Editing a nanobody against a bacterial isomerase

The target was bacterial 5-carboxymethyl-2-hydroxymuconate isomerase.

Target sequence: MPHIVIEGPVSVEKFYQHFEVISRRQDDTIFKVKDVFINQEKDRVLLESIVVEDRILHVFYMVLTQQEMERVTVRLDPLTSPEKTAGVKRLIALIGHKLKSQHPDCRYSAHNLAGYLLP

Starting nanobody, numbered sequentially along the chain: EVQLVESGGGQVETGGSLRLSCQASGSIDRFPQMAWFRQRPGKEREFVATIFKKNNETTYGSSVKGRFTISRDNAKSTVYLQMNSLKPEDTAVYYCYADGSTGDSWGQGTQVTVSS

Structure prediction before any mutation:
Amino acid sequence: MPHIVIEGPVSVEKFYQHFEVISRRQDDTIFKVKDVFINQEKDRVLLESIVVEDRILHVFYMVLTQQEMERVTVRLDPLTSPEKTAGVKRLIALIGHKLKSQHPDCRYSAHNLAGYLLP
Amino acid sequence: EVQLVESGGGQVETGGSLRLSCQASGSIDRFPQMAWFRQRPGKEREFVATIFKKNNETTYGSSVKGRFTISRDNAKSTVYLQMNSLKPEDTAVYYCYADGSTGDSWGQGTQVTVSS
């Protein structure tokens, strides 16, 4: 299961507050995050995600989970989980990058996306 | 896609101040955030400060908090980093960064050198 763990002063609520739609094309792959949702306890964020790759449409949710103030995980929602293609992994990595770019003093502490992570 | 050009770097003594500028080739008010990163000698590029479009909220790395201030001027398409009470540990190449829905942009960097 593709995932990223970010440790440091990172907040899914801050990510939600500043999120704006993603719509990118790289090579022949289209990446979109169309919408963002947060739960009542403000410790989970869902991202309505699309990857178009090799003319195949992947529609799914990514889940950001706040594990205390020092840890956030980025995962695929198991109920909508797509095929774990290169494009899907690249979009997960992009979300990890955005979290890190918004929150100083954070690091990737665990992942299984070698070759996909962004600085 | 926007081009970012940093300026204002140079040499300064410990305790001094510098103001960095990041000029964007287009409007900056559409970016969810703009930020400054730095790369110290022998270290990985690290986050310094960010300013968010929403309410101009700012966040700082722990090593610069209280000494550095990020700000922006949308009319001039410019982001600033005011660096006060500089220390030798602040010596680095400083990079401007813009996060956009269609892609990220990085400047080419400006050198800041703080002497003892």
């Amino acid at each position: 299961m593709p995932h990223i763990v970010i440790e440091g002063p990172v907040s899914v609520e801050k990510f939600y507050q500043h999120f704006e739609v993603i719509s990118r094309r790289q090579d022949d792959t289209i990446f979109k995050v169309k919408d963002v949702f947060i739960n009542q306890e403000k410790d989970r964020v869902l991202l309505e995600s699309i990857v178009v790759e090799d003319r195949i449409l992947h529609v799914f949710y990514m889940v950001l989970t706040q594990q205390e103030m020092e840890r956030v995980t980025v995962r695929l929602d198991p109920l909508t989980s797509p095929e774990k293609t290169a494009g899907v992994k690249r979009l997960i990595a992009l979300i990890g990058h955005k979290l890190k770019s918004q929150h100083p003093d954070c690091r990737y502490s665990a992942h299984n996306l070698a070759g996909y992570l962004l600085p | 896609e926007v081009q970012l050009v940093e300026s204002g770097g140079g040499q300064v003594e410990t305790g001094g101040s510098l103001r960095l500028s990041c000029q964007a080739s287009g409007s900056i008010d559409r970016f969810p955030q703009m930020a400054w990163f730095r790369q110290r000698p022998g270290k990985e590029r690290e986050f310094v400060a960010t300013i968010f479009k929403k309410n101009n909220e700012t966040t700082y790395g722990s090593s610069v908090k209280g000494r550095f201030t990020i700000s922006r001027d949308n009319a001039k398409s410019t982001v600033y980093l005011q660096m006060n009470s500089l220390k030798p540990e602040d010596t680095a190449v400083y990079y401007c960064y813009a996060d956009g829905s269609t892609g990220d942009s990085w400047g080419q960097g400006t050198q800041v050198t703080v002497s003892s």

All structures and binding effects here were computed, and would need experiments to confirm them.

The first variant carried F52M in the binder's CDR2: a worse binder, by prediction. F52 had rested against the target's K14, H18 and Q102, all in helices. With methionine there, the complex could not be modelled reliably. A flat, rigid ring probably suited that surface better than a flexible chain, and the starting design remained the running best.

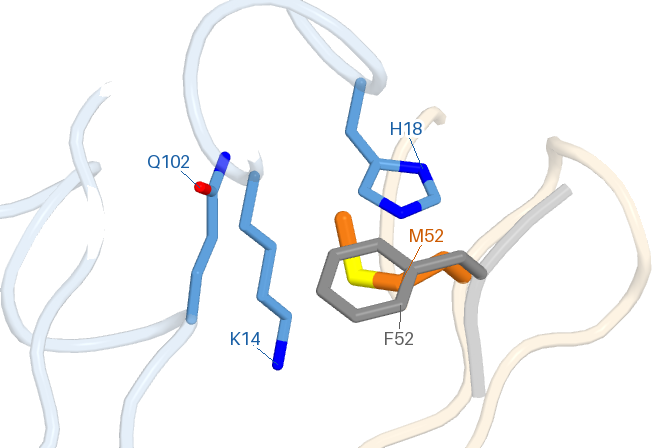
F52M beside the target's K14, H18 and Q102, with the old side chain in gray, the new one in orange and target residues in blue. Here and below, any dashes link polar atoms that lie close in one sampled model; some don't hold up in repeat predictions, and the text doesn't count them.

With Y97H in CDR3, the running best was predicted to remain the better binder. The binder's tyrosine had hydrogen-bonded to the target's H97, whereas the shorter histidine made no lasting contact, perhaps for lack of reach. Elsewhere, the binder's T50 gained and Q33 lost a bond to the backbone of target S101, while binder T59 traded target K14 and P104 for the backbone of Q102. The edit was dropped.

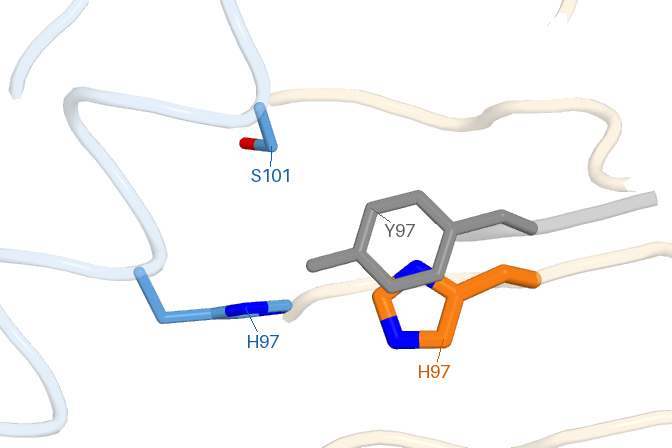
Y97H with the target's H97 and S101.

Relative to the running best, P32I in CDR1 seemed to favor complex formation in the model. Isoleucine lay against the target's loop residue E20, just as proline had, and the binder's K54 gained a hydrogen bond to the backbone of target Q17. Replacing the constrained proline may have let the loops settle more comfortably. This variant became the running best.

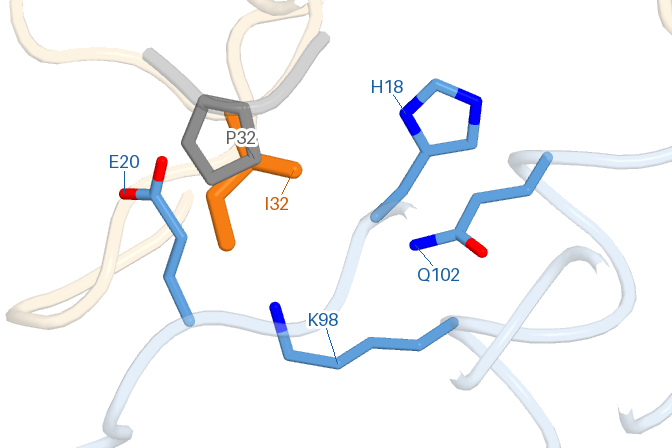
P32I with the target's H18, E20, K98 and Q102.

The complex with the D99F variant, edited in CDR3, was predicted to bind far less tightly than the running best. The aspartate had formed salt bridges with the target's R24 and K98, and without it no dependable binding arrangement emerged. A bulky, uncharged ring was probably a poor partner for those positive side chains. D99 stayed.

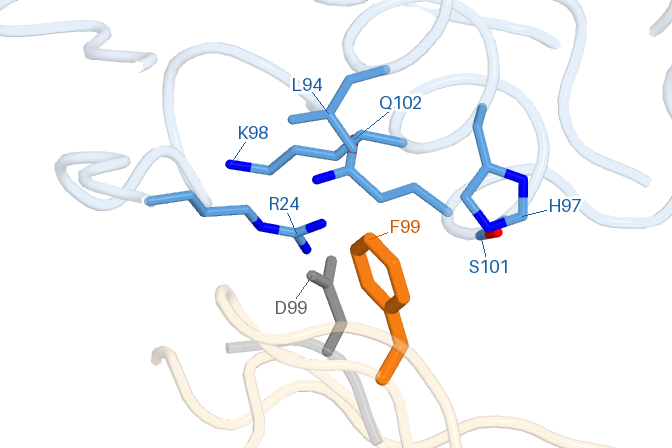
D99F with the target's R24, H97, K98 and neighboring residues.

E57N in CDR2 gave a much worse predicted binder. The glutamate had lain along the target's H18 and hydrogen-bonded to it, but the variant's position on the target was uncertain. Asparagine is shorter and neutral, so the loss of reach, of charge near target K14, or of both could have been responsible. The edit was discarded.

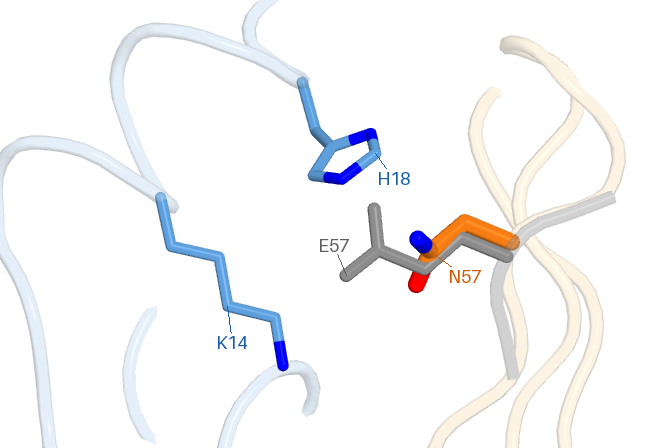
E57N beside the target's K14 and H18.

Putting T50Q into CDR2 left the running best the stronger binder in the calculation. Threonine had only grazed the target's Q102, and glutamine brushed K14, S101, Q102 and P104 without engaging any firmly. The binder's I32 gained contact with target H18, but binder F47, K54 and T59 lost their contacts with target S101, H18 and K14, respectively. The longer side chain may have crowded its neighbors, and T50 was retained.

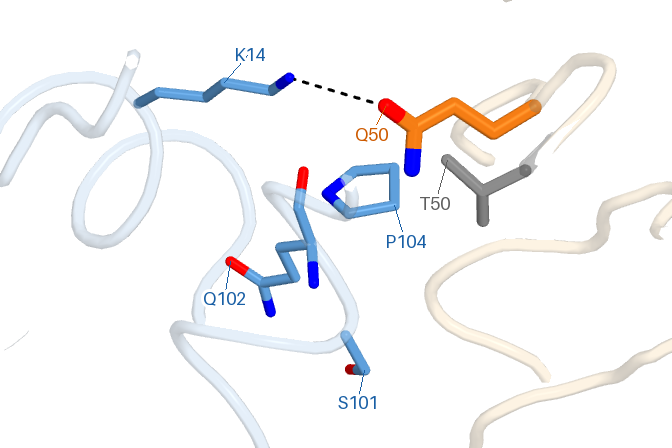
T50Q among the target's K14, S101, Q102 and P104.

R30N in CDR1 appeared to leave predicted complex formation about where it was. Arginine and asparagine each made only glancing contact with the target's E20, which suggested that the positive charge had contributed little. The running best kept R30.

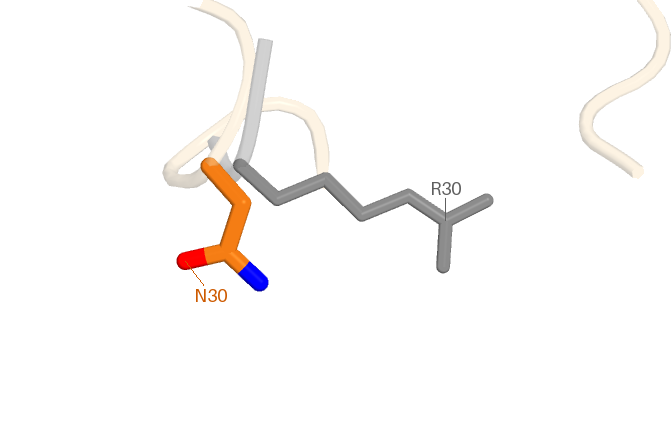
R30N, with no target residue near enough to draw.

A variant combining E57K, Y97V and G100Q was computed to bind far less tightly than the running best, and could not be placed on the target with confidence. Beforehand, the binder's E57 had bonded to target H18, Y97 had met target H97 and S101, and the backbone of G100 had bonded to target R24. A lysine near target K14 could have been repelled, and valine lacked tyrosine's reach, but the blame could not be assigned to any single edit. None was kept.

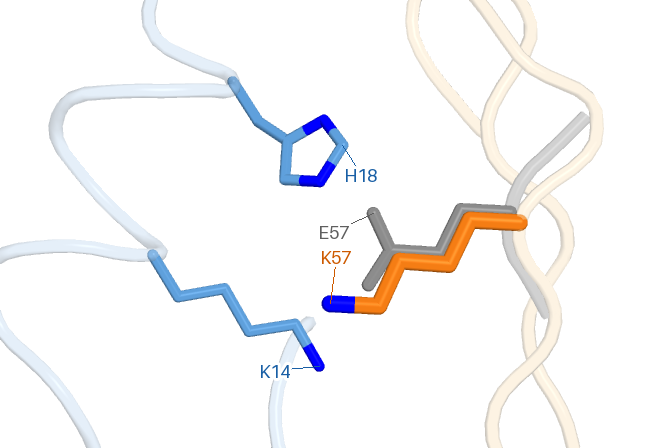
E57K beside the target's K14 and H18, with the variant laid onto the earlier design's pose.

G100S in CDR3 brought essentially no change in predicted binding. Serine preserved the hydrogen bond to the target's R24, as might be expected of a bond made through the binder's backbone. The binder's Q33 lost a hydrogen bond to target S101 at no evident cost. Glycine stayed.

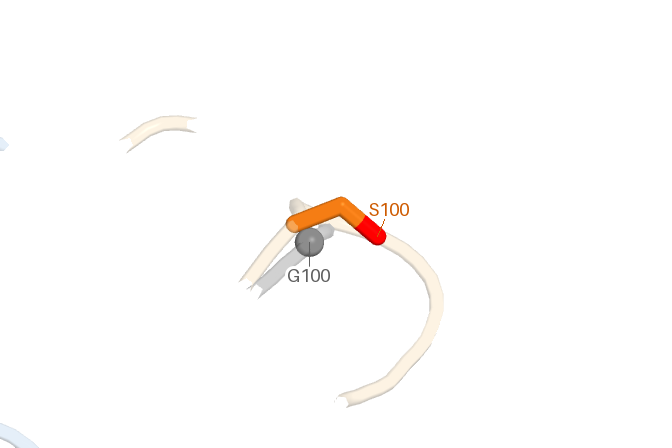
G100S, with no target residue within drawing range.

When F52L was tried, the running best was predicted to be the better binder by a wide margin. The ring's contacts with the target's K14, H18 and Q102 gave way to a complex too uncertain to interpret. Leucine, like methionine, is hydrophobic without being aromatic, so hydrophobicity alone seemed insufficient here. F52 was retained.

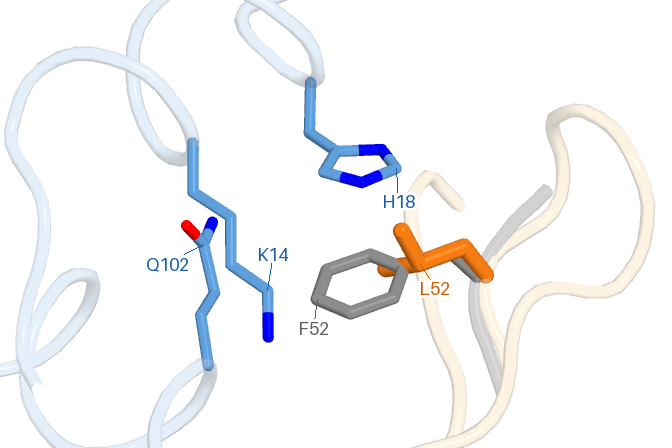
F52L near the target's K14, H18 and Q102, with the variant superimposed on the earlier design's pose.

Compared with the running best, N55Y in CDR2 was predicted to favor complex formation. Neither asparagine nor tyrosine stayed in contact with the target, so the contacts did not explain the gain. The edit joined P32I in the new running best.

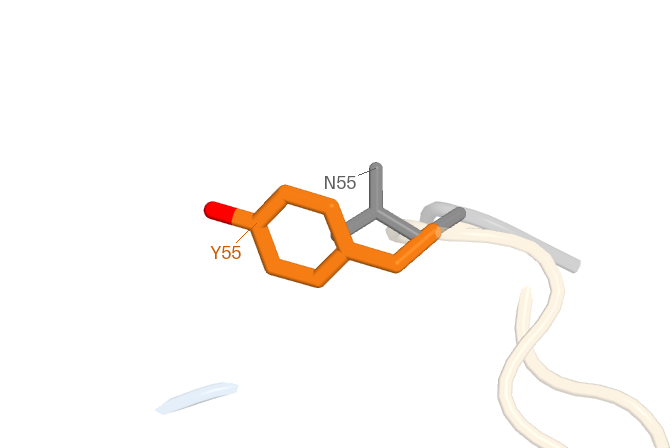
N55Y, with no target residue close enough to show.

The variant with Q33N in CDR1 and D99E and G103E in CDR3 was modelled as binding more tightly than the running best. The binder's E99 gave up the salt bridge to target R24 but kept the one to K98, lay along that lysine, and hydrogen-bonded to target S101 and Q102. Binder Q33 had bonded to the backbone of target S101 and leaned on Q102, while the shorter N33 only skimmed them. Binder E103, like the glycine before it, hardly met target R24.

Elsewhere, the binder's T50 took up a bond to the backbone of target S101, binder Y97 settled against target H97, and binder S101 bonded to the backbone of target V21. Binder D104 lost its bond to target H97. Glutamate's extra reach at 99 was a plausible contributor, but no edit had been tested alone. All three were carried forward.

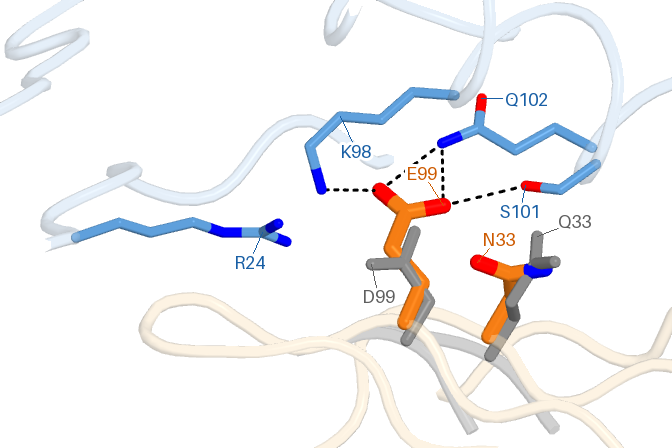
D99E and Q33N with the target's R24, K98, S101 and Q102.

F52Y made for a far worse binder in the prediction. Tyrosine kept the contacts with the target's K14, H18 and Q102 and even added a hydrogen bond to the Q102 backbone. The binder's F37 and E99 gained packing against target S101 and Q102, respectively, but binder T50 lost its bond to target S101 and binder Y97 came away from target H97. Accommodating the hydroxyl may have shifted the interface, though these changes did not clearly explain so large a drop. Phenylalanine stayed.

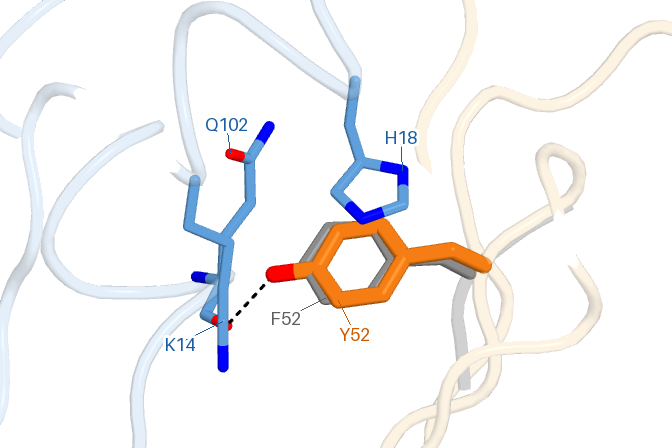
F52Y beside the target's K14, H18 and Q102.

With T50I, F52L and K54Q together in CDR2, the running best was expected to remain much the stronger binder. No trustworthy model of the complex resulted. The original residues had supplied T50's bond to the backbone of target S101, F52's ring contacts, and K54's contacts with target Q17 and H18. F52L had already fared badly alone and might have sufficed, leaving the effects of the other edits unknown. All were dropped.

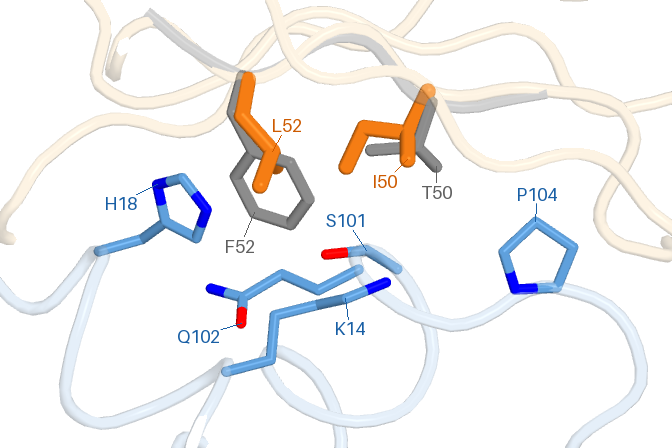
T50I and F52L with the target's K14, H18, S101, Q102 and P104, the variant laid onto the earlier design's pose.

Against the running best, E99Q seemed to disfavor complex formation in the model. Glutamine still lay along the target's K98 and hydrogen-bonded to K98 and Q102, but the salt bridge was gone, as were the bonds from this position and binder T50 to target S101. Since the two side chains are nearly the same size, the negative charge probably mattered, consistent with the D99F result. E99 was kept.

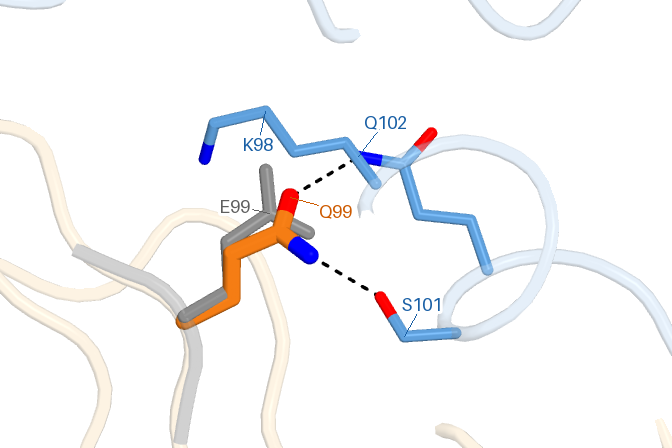
E99Q with the target's K98, S101 and Q102.

Y97H, tried again in this newer background, gave a complex predicted to bind less tightly than the running best. The binder's tyrosine now rested against target H97 and S101, and histidine again made no persistent contact. Binder I32, T50 and T59 also lost contacts with target H18, S101 and K14, respectively. Both attempts suggested that the larger ring was needed to span the gap, and Y97 stayed.

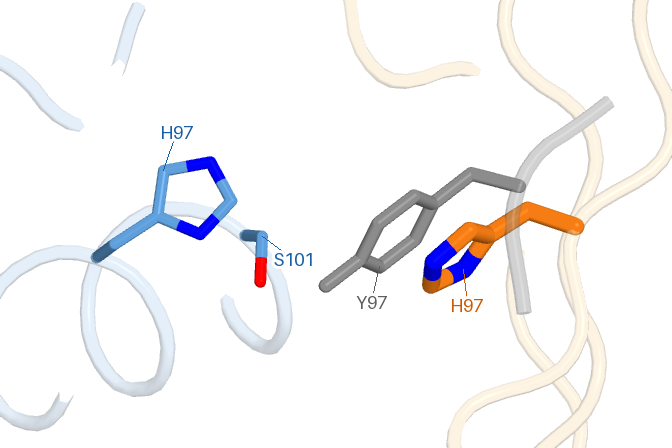
Y97H shown with the target's H97 and S101.

The best design overall carried P32I, Q33N, N55Y, D99E and G103E. It was predicted to bind far better than the starting nanobody, with moderate confidence in the modelled interface.

Final sequence: EVQLVESGGGQVETGGSLRLSCQASGSIDRFINMAWFRQRPGKEREFVATIFKKYNETTYGSSVKGRFTISRDNAKSTVYLQMNSLKPEDTAVYYCYAEGSTEDSWGQGTQVTVSS

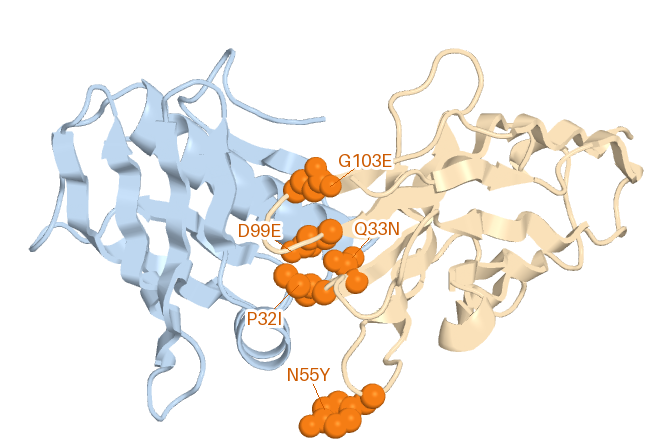
The whole final complex, with the target in pale blue, the binder in pale orange and side chains that differ from the start as orange spheres.

For this target, the predictions favored a phenylalanine at binder position 52 against target K14, H18 and Q102, and a tyrosine at 97 reaching target H97 and S101. They favored negative charge facing the target's basic residues, with binder E57 at K14 and H18, and binder E99 at K98. A compact threonine suited binder position 50, and isoleucine suited 32, against target H18 and E20. Tyrosine at 55 helped for reasons the contacts left open.

The final model also paired binder K53 with target E20, S62 with target D105, and D104 with target R24, and joined the backbones of binder S101 and target S23, though those binder positions were never varied. Binder positions 30 and 100 tolerated the small polar replacements tried. The predictions argued against methionine, leucine or even tyrosine at 52, histidine at 97, glutamine at 50, and removing the negative charge at 57 or 99.